Nanobody mutations against a Bacillota NUDIX domain protein

This site asks a binder to satisfy two kinds of chemistry at once. Glutamates and lysines, which need water or polar partners, lie beside leucine, isoleucine and phenylalanine side chains on a surface built from loop, helix and strand. The target is a NUDIX domain-containing protein from Bacillota, possibly just one domain of it, and the binder is a nanobody.

Target sequence: MNIDSIYKKFKNRNIKPEGRCIDSAVLIPIIERNNKLHILFEIRSKKLNTQPGEICFPGGKIEKYETPLESSIRETCEELNIDKSNIKIIGQTDYILTPFNLIIFPFIGQIKNIEFDNINFNSDEVDSIFTVPLQYFLNNSPDVYYIKTKLEIFEDFPFHKIQNGRFYNFRVGTYPIYFYEYKNYIIWGITARIVNNFVNILNKNI

Starting nanobody: DVQLVESGGGLVQPGGSLRLSCAASESIENIISVAWYRQGPGEQRELVAVIDLLGYTRYADSVKGRFTISRDNAKNMVYLLMSNLRPEDTAVYYCNRDKRGPWGQGTQVTVSS

Predicted structure:
Amino acid sequence: MNIDSIYKKFKNRNIKPEGRCIDSAVLIPIIERNNKLHILFEIRSKKLNTQPGEICFPGGKIEKYETPLESSIRETCEELNIDKSNIKIIGQTDYILTPFNLIIFPFIGQIKNIEFDNINFNSDEVDSIFTVPLQYFLNNSPDVYYIKTKLEIFEDFPFHKIQNGRFYNFRVGTYPIYFYEYKNYIIWGITARIVNNFVNILNKNI
Amino acid sequence: DVQLVESGGGLVQPGGSLRLSCAASESIENIISVAWYRQGPGEQRELVAVIDLLGYTRYADSVKGRFTISRDNAKNMVYLLMSNLRPEDTAVYYCNRDKRGPWGQGTQVTVSS
Repeated sequence: MNIDSIYKKFKNRNIKPEGRCIDSAVLIPIIERNNKLHILFEIRSKKLNTQPGEICFPGGKIEKYETPLESSIRETCEELNIDKSNIKIIGQTDYILTPFNLIIFPFIGQIKNIEFDNINFNSDEVDSIFTVPLQYFLNNSPDVYYIKTKLEIFEDFPFHKIQNGRFYNFRVGTYPIYFYEYKNYIIWGITARIVNNFVNILNKNI
Repeated sequence: DVQLVESGGGLVQPGGSLRLSCAASESIENIISVAWYRQGPGEQRELVAVIDLLGYTRYADSVKGRFTISRDNAKNMVYLLMSNLRPEDTAVYYCNRDKRGPWGQGTQVTVSS
């Protein structure tokens, strides 16, 4: 190994997060109802293995060679049984880094040329859909609760090799969890975090 | 539908560079993505690179670090800059809208010593 080999290895790299991360994309669907803007949400099918019955946006894992935007659109079309022509991309919010090796890319899309009541969603993936007026989120801040993140250390950890052994003071993090309540819907966790960020961006314009 | 026309192919020596162009007949601002594909002799068409309307890109593993896709909305153009070309890059190159639009005639790239 010489210095020229090192230069060649680090020139023109595609920089990504170190380690293994799952990249996901979602669409924040904006739909007009009675001349007012609403955000569309899904309730996940109770048949699903992961997070059954939870409130979420359309979306999923980004496939190989798929861009995040392409993923958000494909998943939305599959889950809501709509066509690409029903979606006009507005833009994107900030992406979300989670403490669980999950990166989420939220995009904003207008649902056009189909009424909410006529959306025939894919019942294998979606239990139901609902909307919340955008104005509700503009007028109502989420409740915030904090959780602590602690390391769970396996029995084979070599405590004898580190300063203070078993008394080593590992860092503890805190992580905010947001909650919105609309009628009897509880929108919380990552979905609420995405909504909160979206609304904060809207409110930055004075 | 928007017509895409490929150009810029040619004969190049190994290690050389070439820039392919994808010209659109209308504005590309509403096209979700434009992707370059290639098809070698007797092979299936394979994805090379994609750029979407927000500027995100993806590359096939075989071309990462050597090829760069870019998009000029003002000129309705998408480009594929190919560097450090290898004989295995020899193919007809196609650009395609939304990964499902009609195929054009393509542009031939030949990498030969």

All structures and outcomes here are computed, and no experiment confirms them. Residues are numbered sequentially along each chain, without an antibody scheme. Every mutation is in the binder, and each mutant is compared with the working design, the best so far, which begins as the starting nanobody.

1. I32Y scores far below the working design. In CDR1, I32 rests against the target's helical I73, whereas the tyrosine mutant has no reliable pose. The larger, polar ring may be hard to accommodate in this design, though no contacts are available to show why.

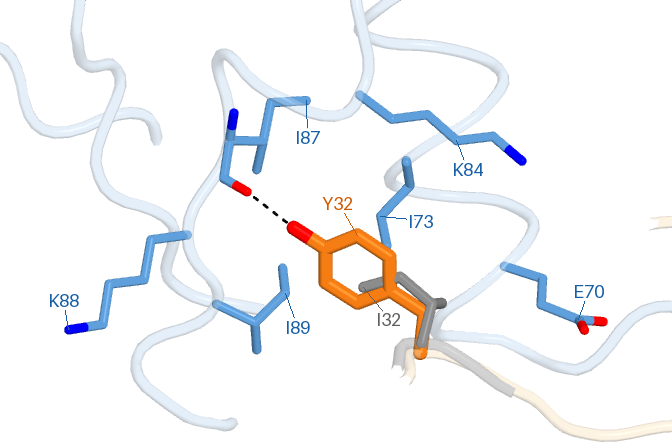
I32Y near target I73, K84 and I89, with the old side chain gray, the new one orange and target residues blue. The close-ups each come from a single predicted structure, whose polar contacts are dashed; the text goes by what most predictions agree on, which may be fewer bonds.

2. S33H comes out far behind in the prediction. The small CDR1 serine touches target E70 and hydrogen-bonds to it. Histidine can also donate a hydrogen bond, but its placement is uncertain, and the ring probably needs more room than this close approach allows.

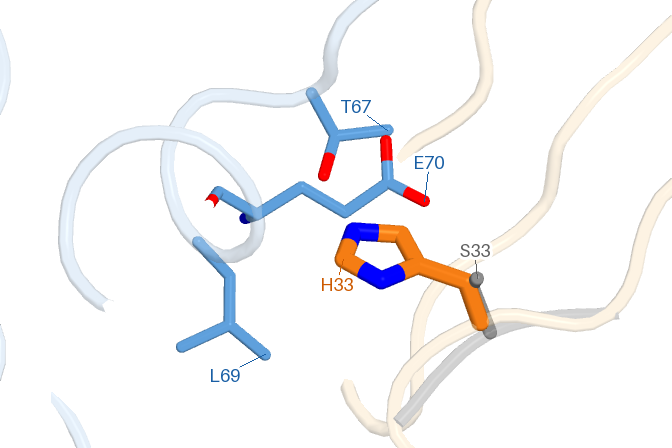
S33H laid onto the earlier design's pose, with target T67, L69 and E70.

3. L53W is a poorer predicted binder. L53, in CDR2, lies against target L69. Tryptophan keeps the position hydrophobic yet gives no dependable pose, suggesting that size and shape matter too.

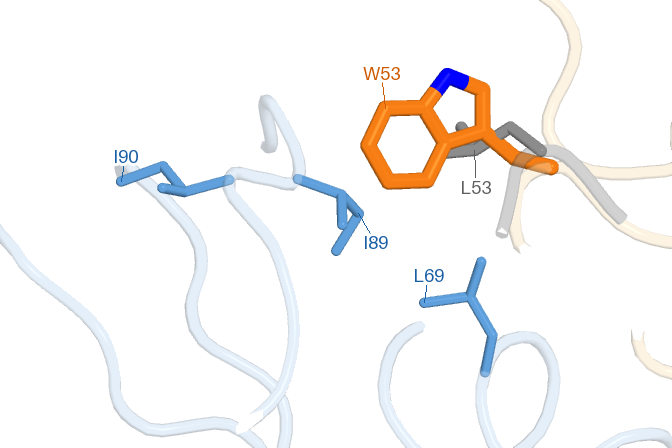
L53W beside target L69, I89 and I90.

4. D52N is far inferior by the score. D52 of CDR2 hydrogen-bonds to target T67 and touches both T67 and L69. Asparagine is almost the same size, yet the complex becomes uncertain. The likely cause is loss of the charge or replacement of an acceptor oxygen by a donor group.

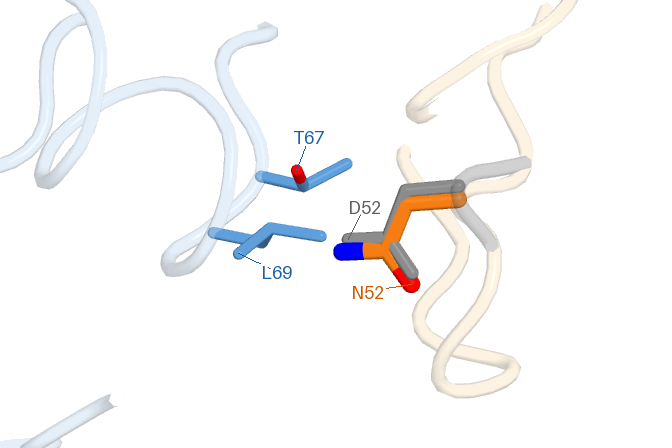
D52N laid onto the earlier design's pose, with target T67 and L69.

5. K99F is predicted to bind much more weakly. In CDR3, K99 lies against target E70, forms a salt bridge with it and hydrogen-bonds to the backbone of target Y65. A phenyl ring can make neither polar bond, which may be why no convincing pose emerges.

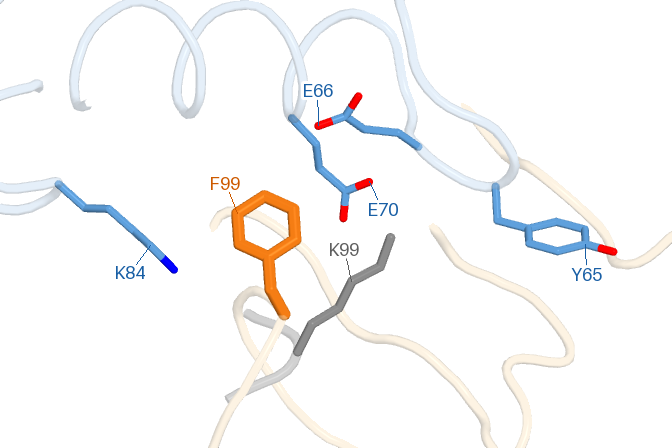
K99F among target Y65, E66, E70 and K84.

6. Y56Q scores level with the working design and is not kept. The CDR2 tyrosine covers target T67, P68, Q92 and F107 and hydrogen-bonds to Q92. Glutamine retains only the T67 contact, while binder D98 gains a salt bridge to target K84. Either that gain compensates, or the ring contributes less than its reach suggests.

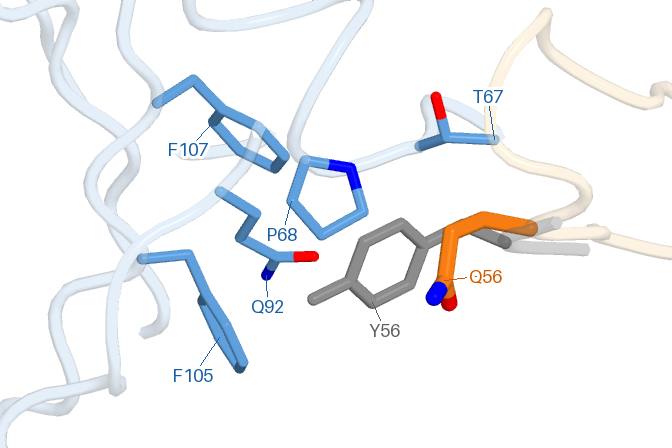
Y56Q with target T67, P68, Q92, F105 and F107.

7. L53D falls far behind in the prediction. A carboxylate replaces the leucine that meets target L69, and the binder has no trustworthy placement. Stripping water from a charge beside a nonpolar side chain is costly. Taken with L53W, this points to a medium-sized hydrophobic residue here.

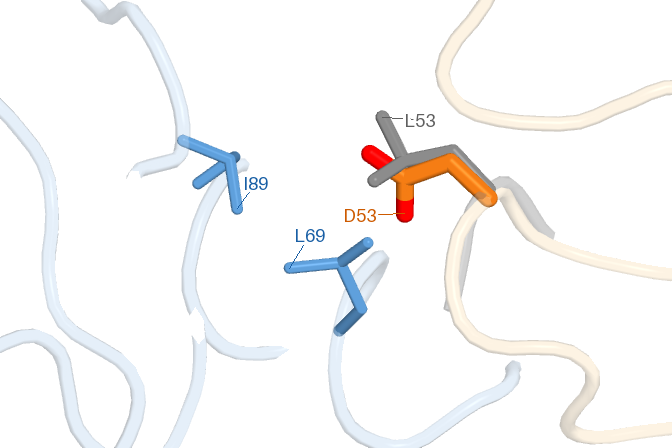
L53D laid onto the earlier design's pose, with target L69 and I89.

8. R100F leaves the score about unchanged. R100 of CDR3 touches target K84, bringing two positive charges together. Phenylalanine removes that pairing but makes no lasting contact of its own, so relief from repulsion may only offset the lost packing. The mutation is not kept.

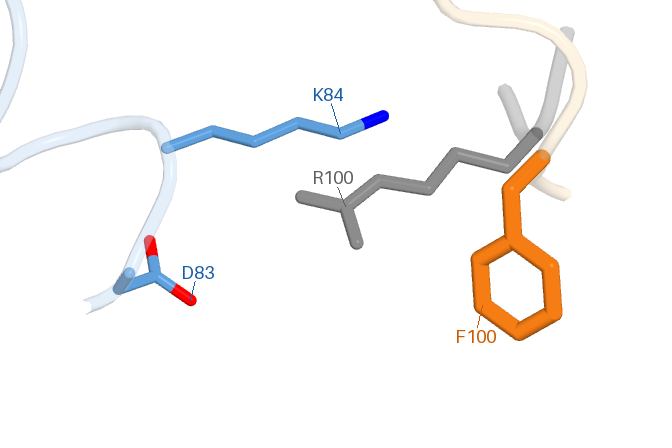
R100F near target D83 and K84.

9. K99L scores far below the working design. Leucine cannot replace the lysine's bonds to target E70 and the Y65 backbone, and the pose is again unresolved. With aromatic and aliphatic replacements both faring badly, the position appears to need a charged hydrogen-bond donor.

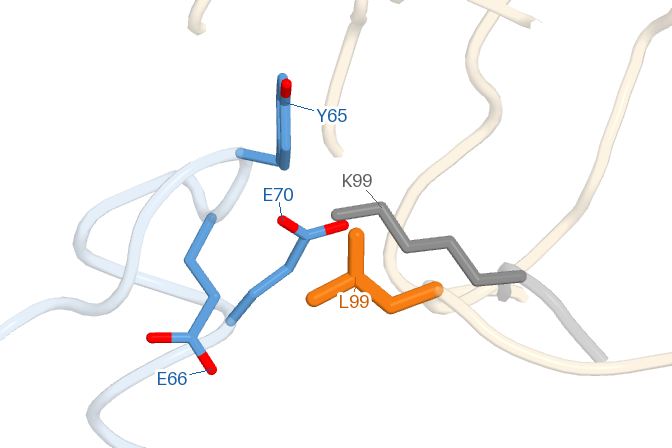
K99L beside target Y65, E66 and E70.

10. V50R is a much poorer predicted binder. V50, in CDR2, sits against target T67, and the arginine mutant cannot be placed with confidence. Although target glutamates are nearby, a long charged chain probably crowds the space around T67.

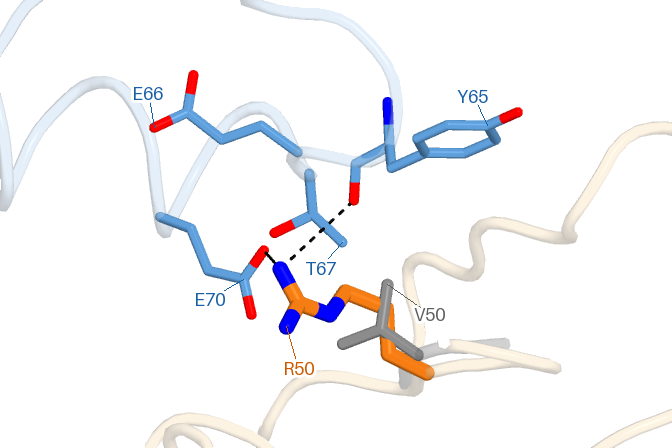
V50R with target Y65, E66, T67 and E70.

11. R58H is predicted to bind far more weakly. R58 of CDR2 runs along the target loop at Y65, E66 and T67 and hydrogen-bonds to the E66 backbone. Histidine gives no reliable pose. Being shorter and mostly neutral, it presumably cannot span this acidic stretch in the same way.

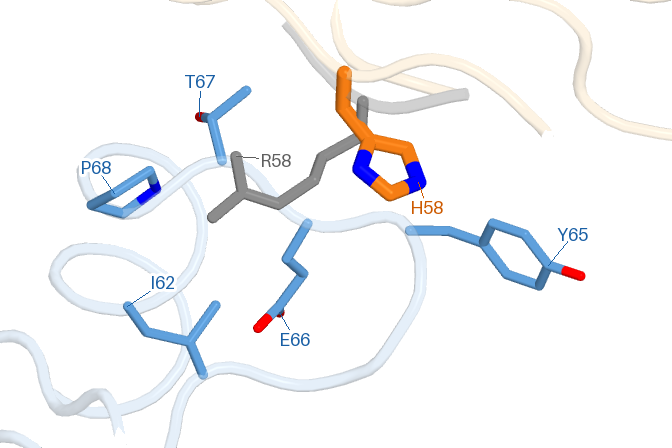
R58H beside target I62 and the stretch from Y65 to P68.

12. Y56R comes out far behind in the prediction. The tyrosine's contacts with target T67, P68, Q92 and F107 give way to an uncertain complex. Since glutamine is tolerated, losing the ring is an unlikely explanation by itself. Arginine's charge or length may suit this largely nonpolar patch poorly.

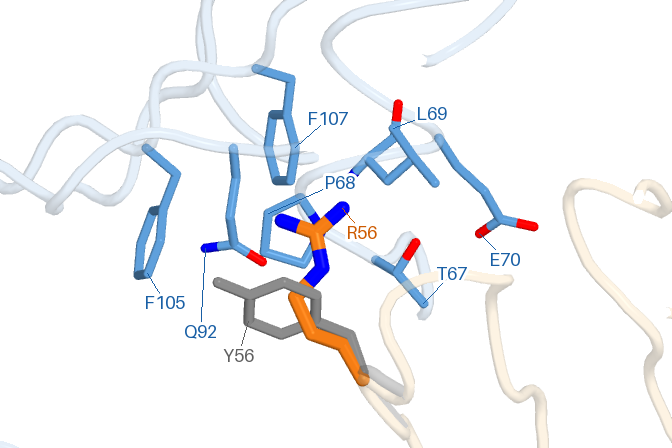
Y56R laid onto the earlier design's pose, with target T67, P68, Q92 and F107.

13. L54I ties with the working design in the prediction. At this CDR2 position, both isomers touch target L69 and F107, although neighboring binder L53 loses its L69 contact in the mutant. The patch seems to accept either branching pattern, and leucine stays.

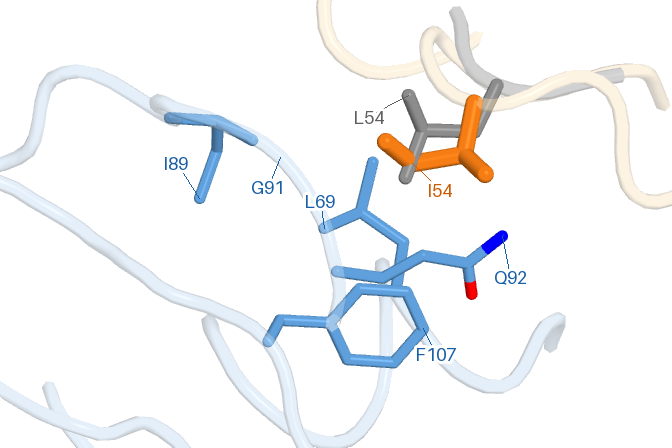
L54I with target L69, I89, Q92 and F107.

14. K99R scores above the working design. Arginine keeps the salt bridge to target E70 and the hydrogen bond to the Y65 backbone, though it no longer packs against E70. Elsewhere, binder N30 gains a hydrogen bond to target K88. The broad guanidinium group may serve two acceptors more easily than lysine does, and the new N30 bond may also contribute. K99R joins the working design.

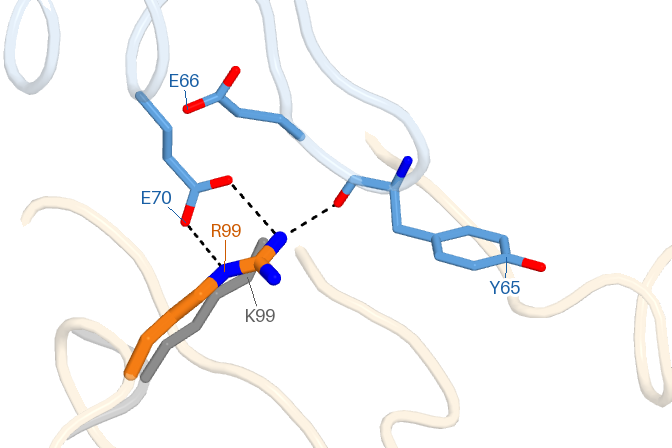
K99R beside target Y65, E66 and E70.

15. N30D is neither superior nor inferior by the score. In CDR1, the hydrogen bond from N30 to target K88 becomes a salt bridge. The extra attraction may be canceled by the greater cost of taking water from a carboxylate. Asparagine is retained.

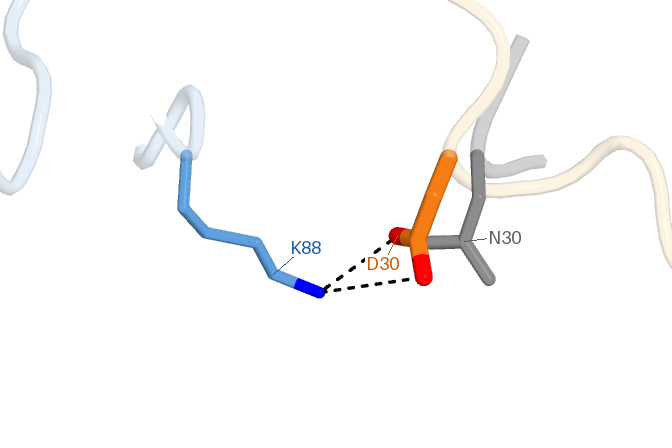
N30D facing target K88.

16. I32Y, now made alongside R99, scores about the same as the working design. Isoleucine touches only target I73, while tyrosine also reaches K84 and I89 and hydrogen-bonds to the backbones of K84 and I87. These additions bring no predicted gain, and the mutation is not kept. The contrast with mutant 1 shows that an outcome can depend on the rest of the binder.

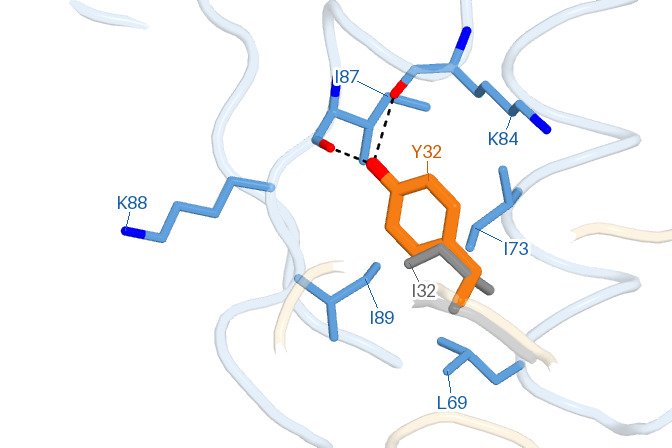
I32Y with target I73, K84, I87 and I89.

17. R100E is predicted to bind more tightly. In the current working design, R100 has no persistent target contact. Glutamate forms a salt bridge with target K84, and binder I32 now touches that lysine too. Given the neutral result for phenylalanine in the starting design, the gain plausibly comes from supplying an opposite charge, beyond simply removing a like one. R100E is carried forward.

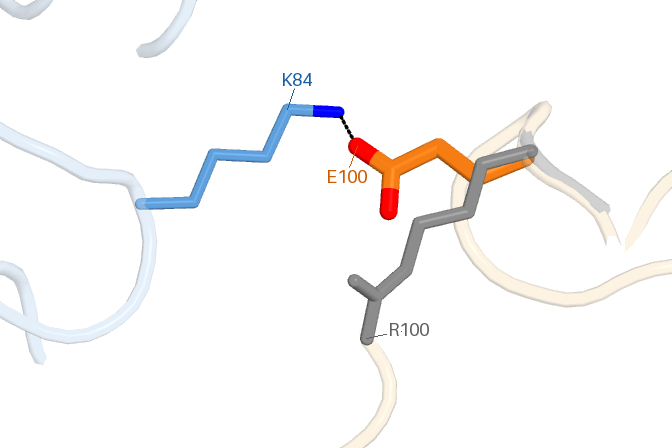
R100E facing target K84.

18. I32Y, made with both R99 and E100 present, comes out even in the prediction. Tyrosine touches target I73 and K84 just as isoleucine does, and binder E100 gains packing against K84. The backbone hydrogen bonds of mutant 16 are absent. The ring is tolerated without evident benefit, so isoleucine remains.

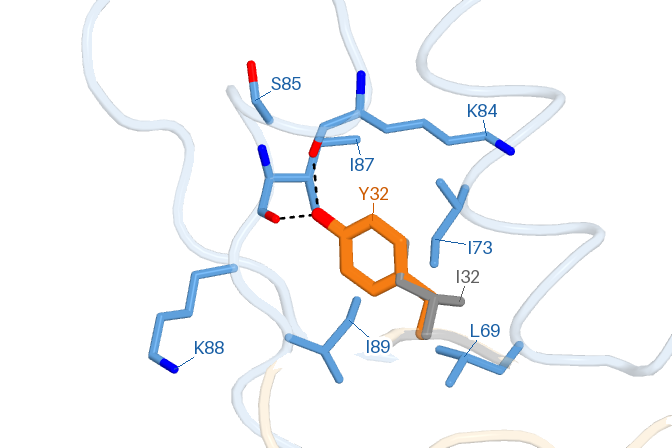
I32Y with target L69, I73, K84 and I89.

The best design overall is K99R+R100E. It scores far above the starting nanobody, and its predicted interface carries moderate confidence.

Final nanobody: DVQLVESGGGLVQPGGSLRLSCAASESIENIISVAWYRQGPGEQRELVAVIDLLGYTRYADSVKGRFTISRDNAKNMVYLLMSNLRPEDTAVYYCNRDREGPWGQGTQVTVSS

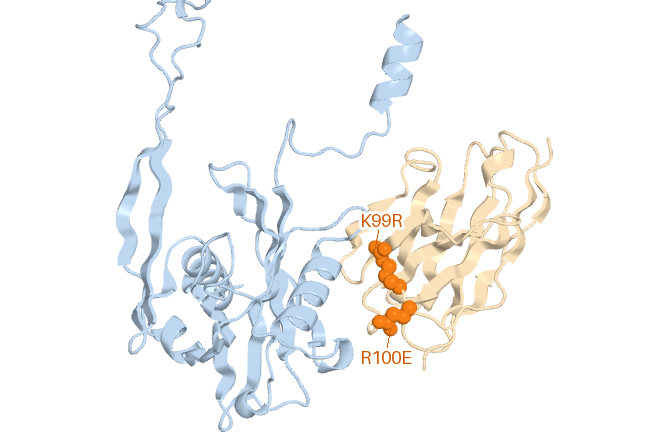
The whole final complex, with the target pale blue, the binder pale orange and the side chains changed from the start as orange spheres.

The predictions favor a CDR3 whose charges complement the target. Binder position 99 needs a positive donor for target E70 and the Y65 backbone, with arginine ahead of lysine, and position 100 does best with glutamate facing target K84.

Around the target's loop and adjoining helix, the predictions favor keeping the binder's existing polar fit: small S33 at E70, acidic D52 at T67, and long R58 along Y65 to T67. Framework residues L47 and D61 also meet target Y65 and K64, respectively, but are untested.

On the nonpolar patch formed by target L69, I89 and F107, the favored binder residues are leucine at 53 and leucine or isoleucine at 54. Position 56 accepts tyrosine or glutamine, and position 30 asparagine or aspartate. Isoleucine suffices at 32, where tyrosine is tolerated only in the designs carrying R99.

The changes to avoid, by these predictions, are hydrophobic residues at 99, histidine at 33 or 58, asparagine at 52, tryptophan or aspartate at 53, and arginine at 50 or 56.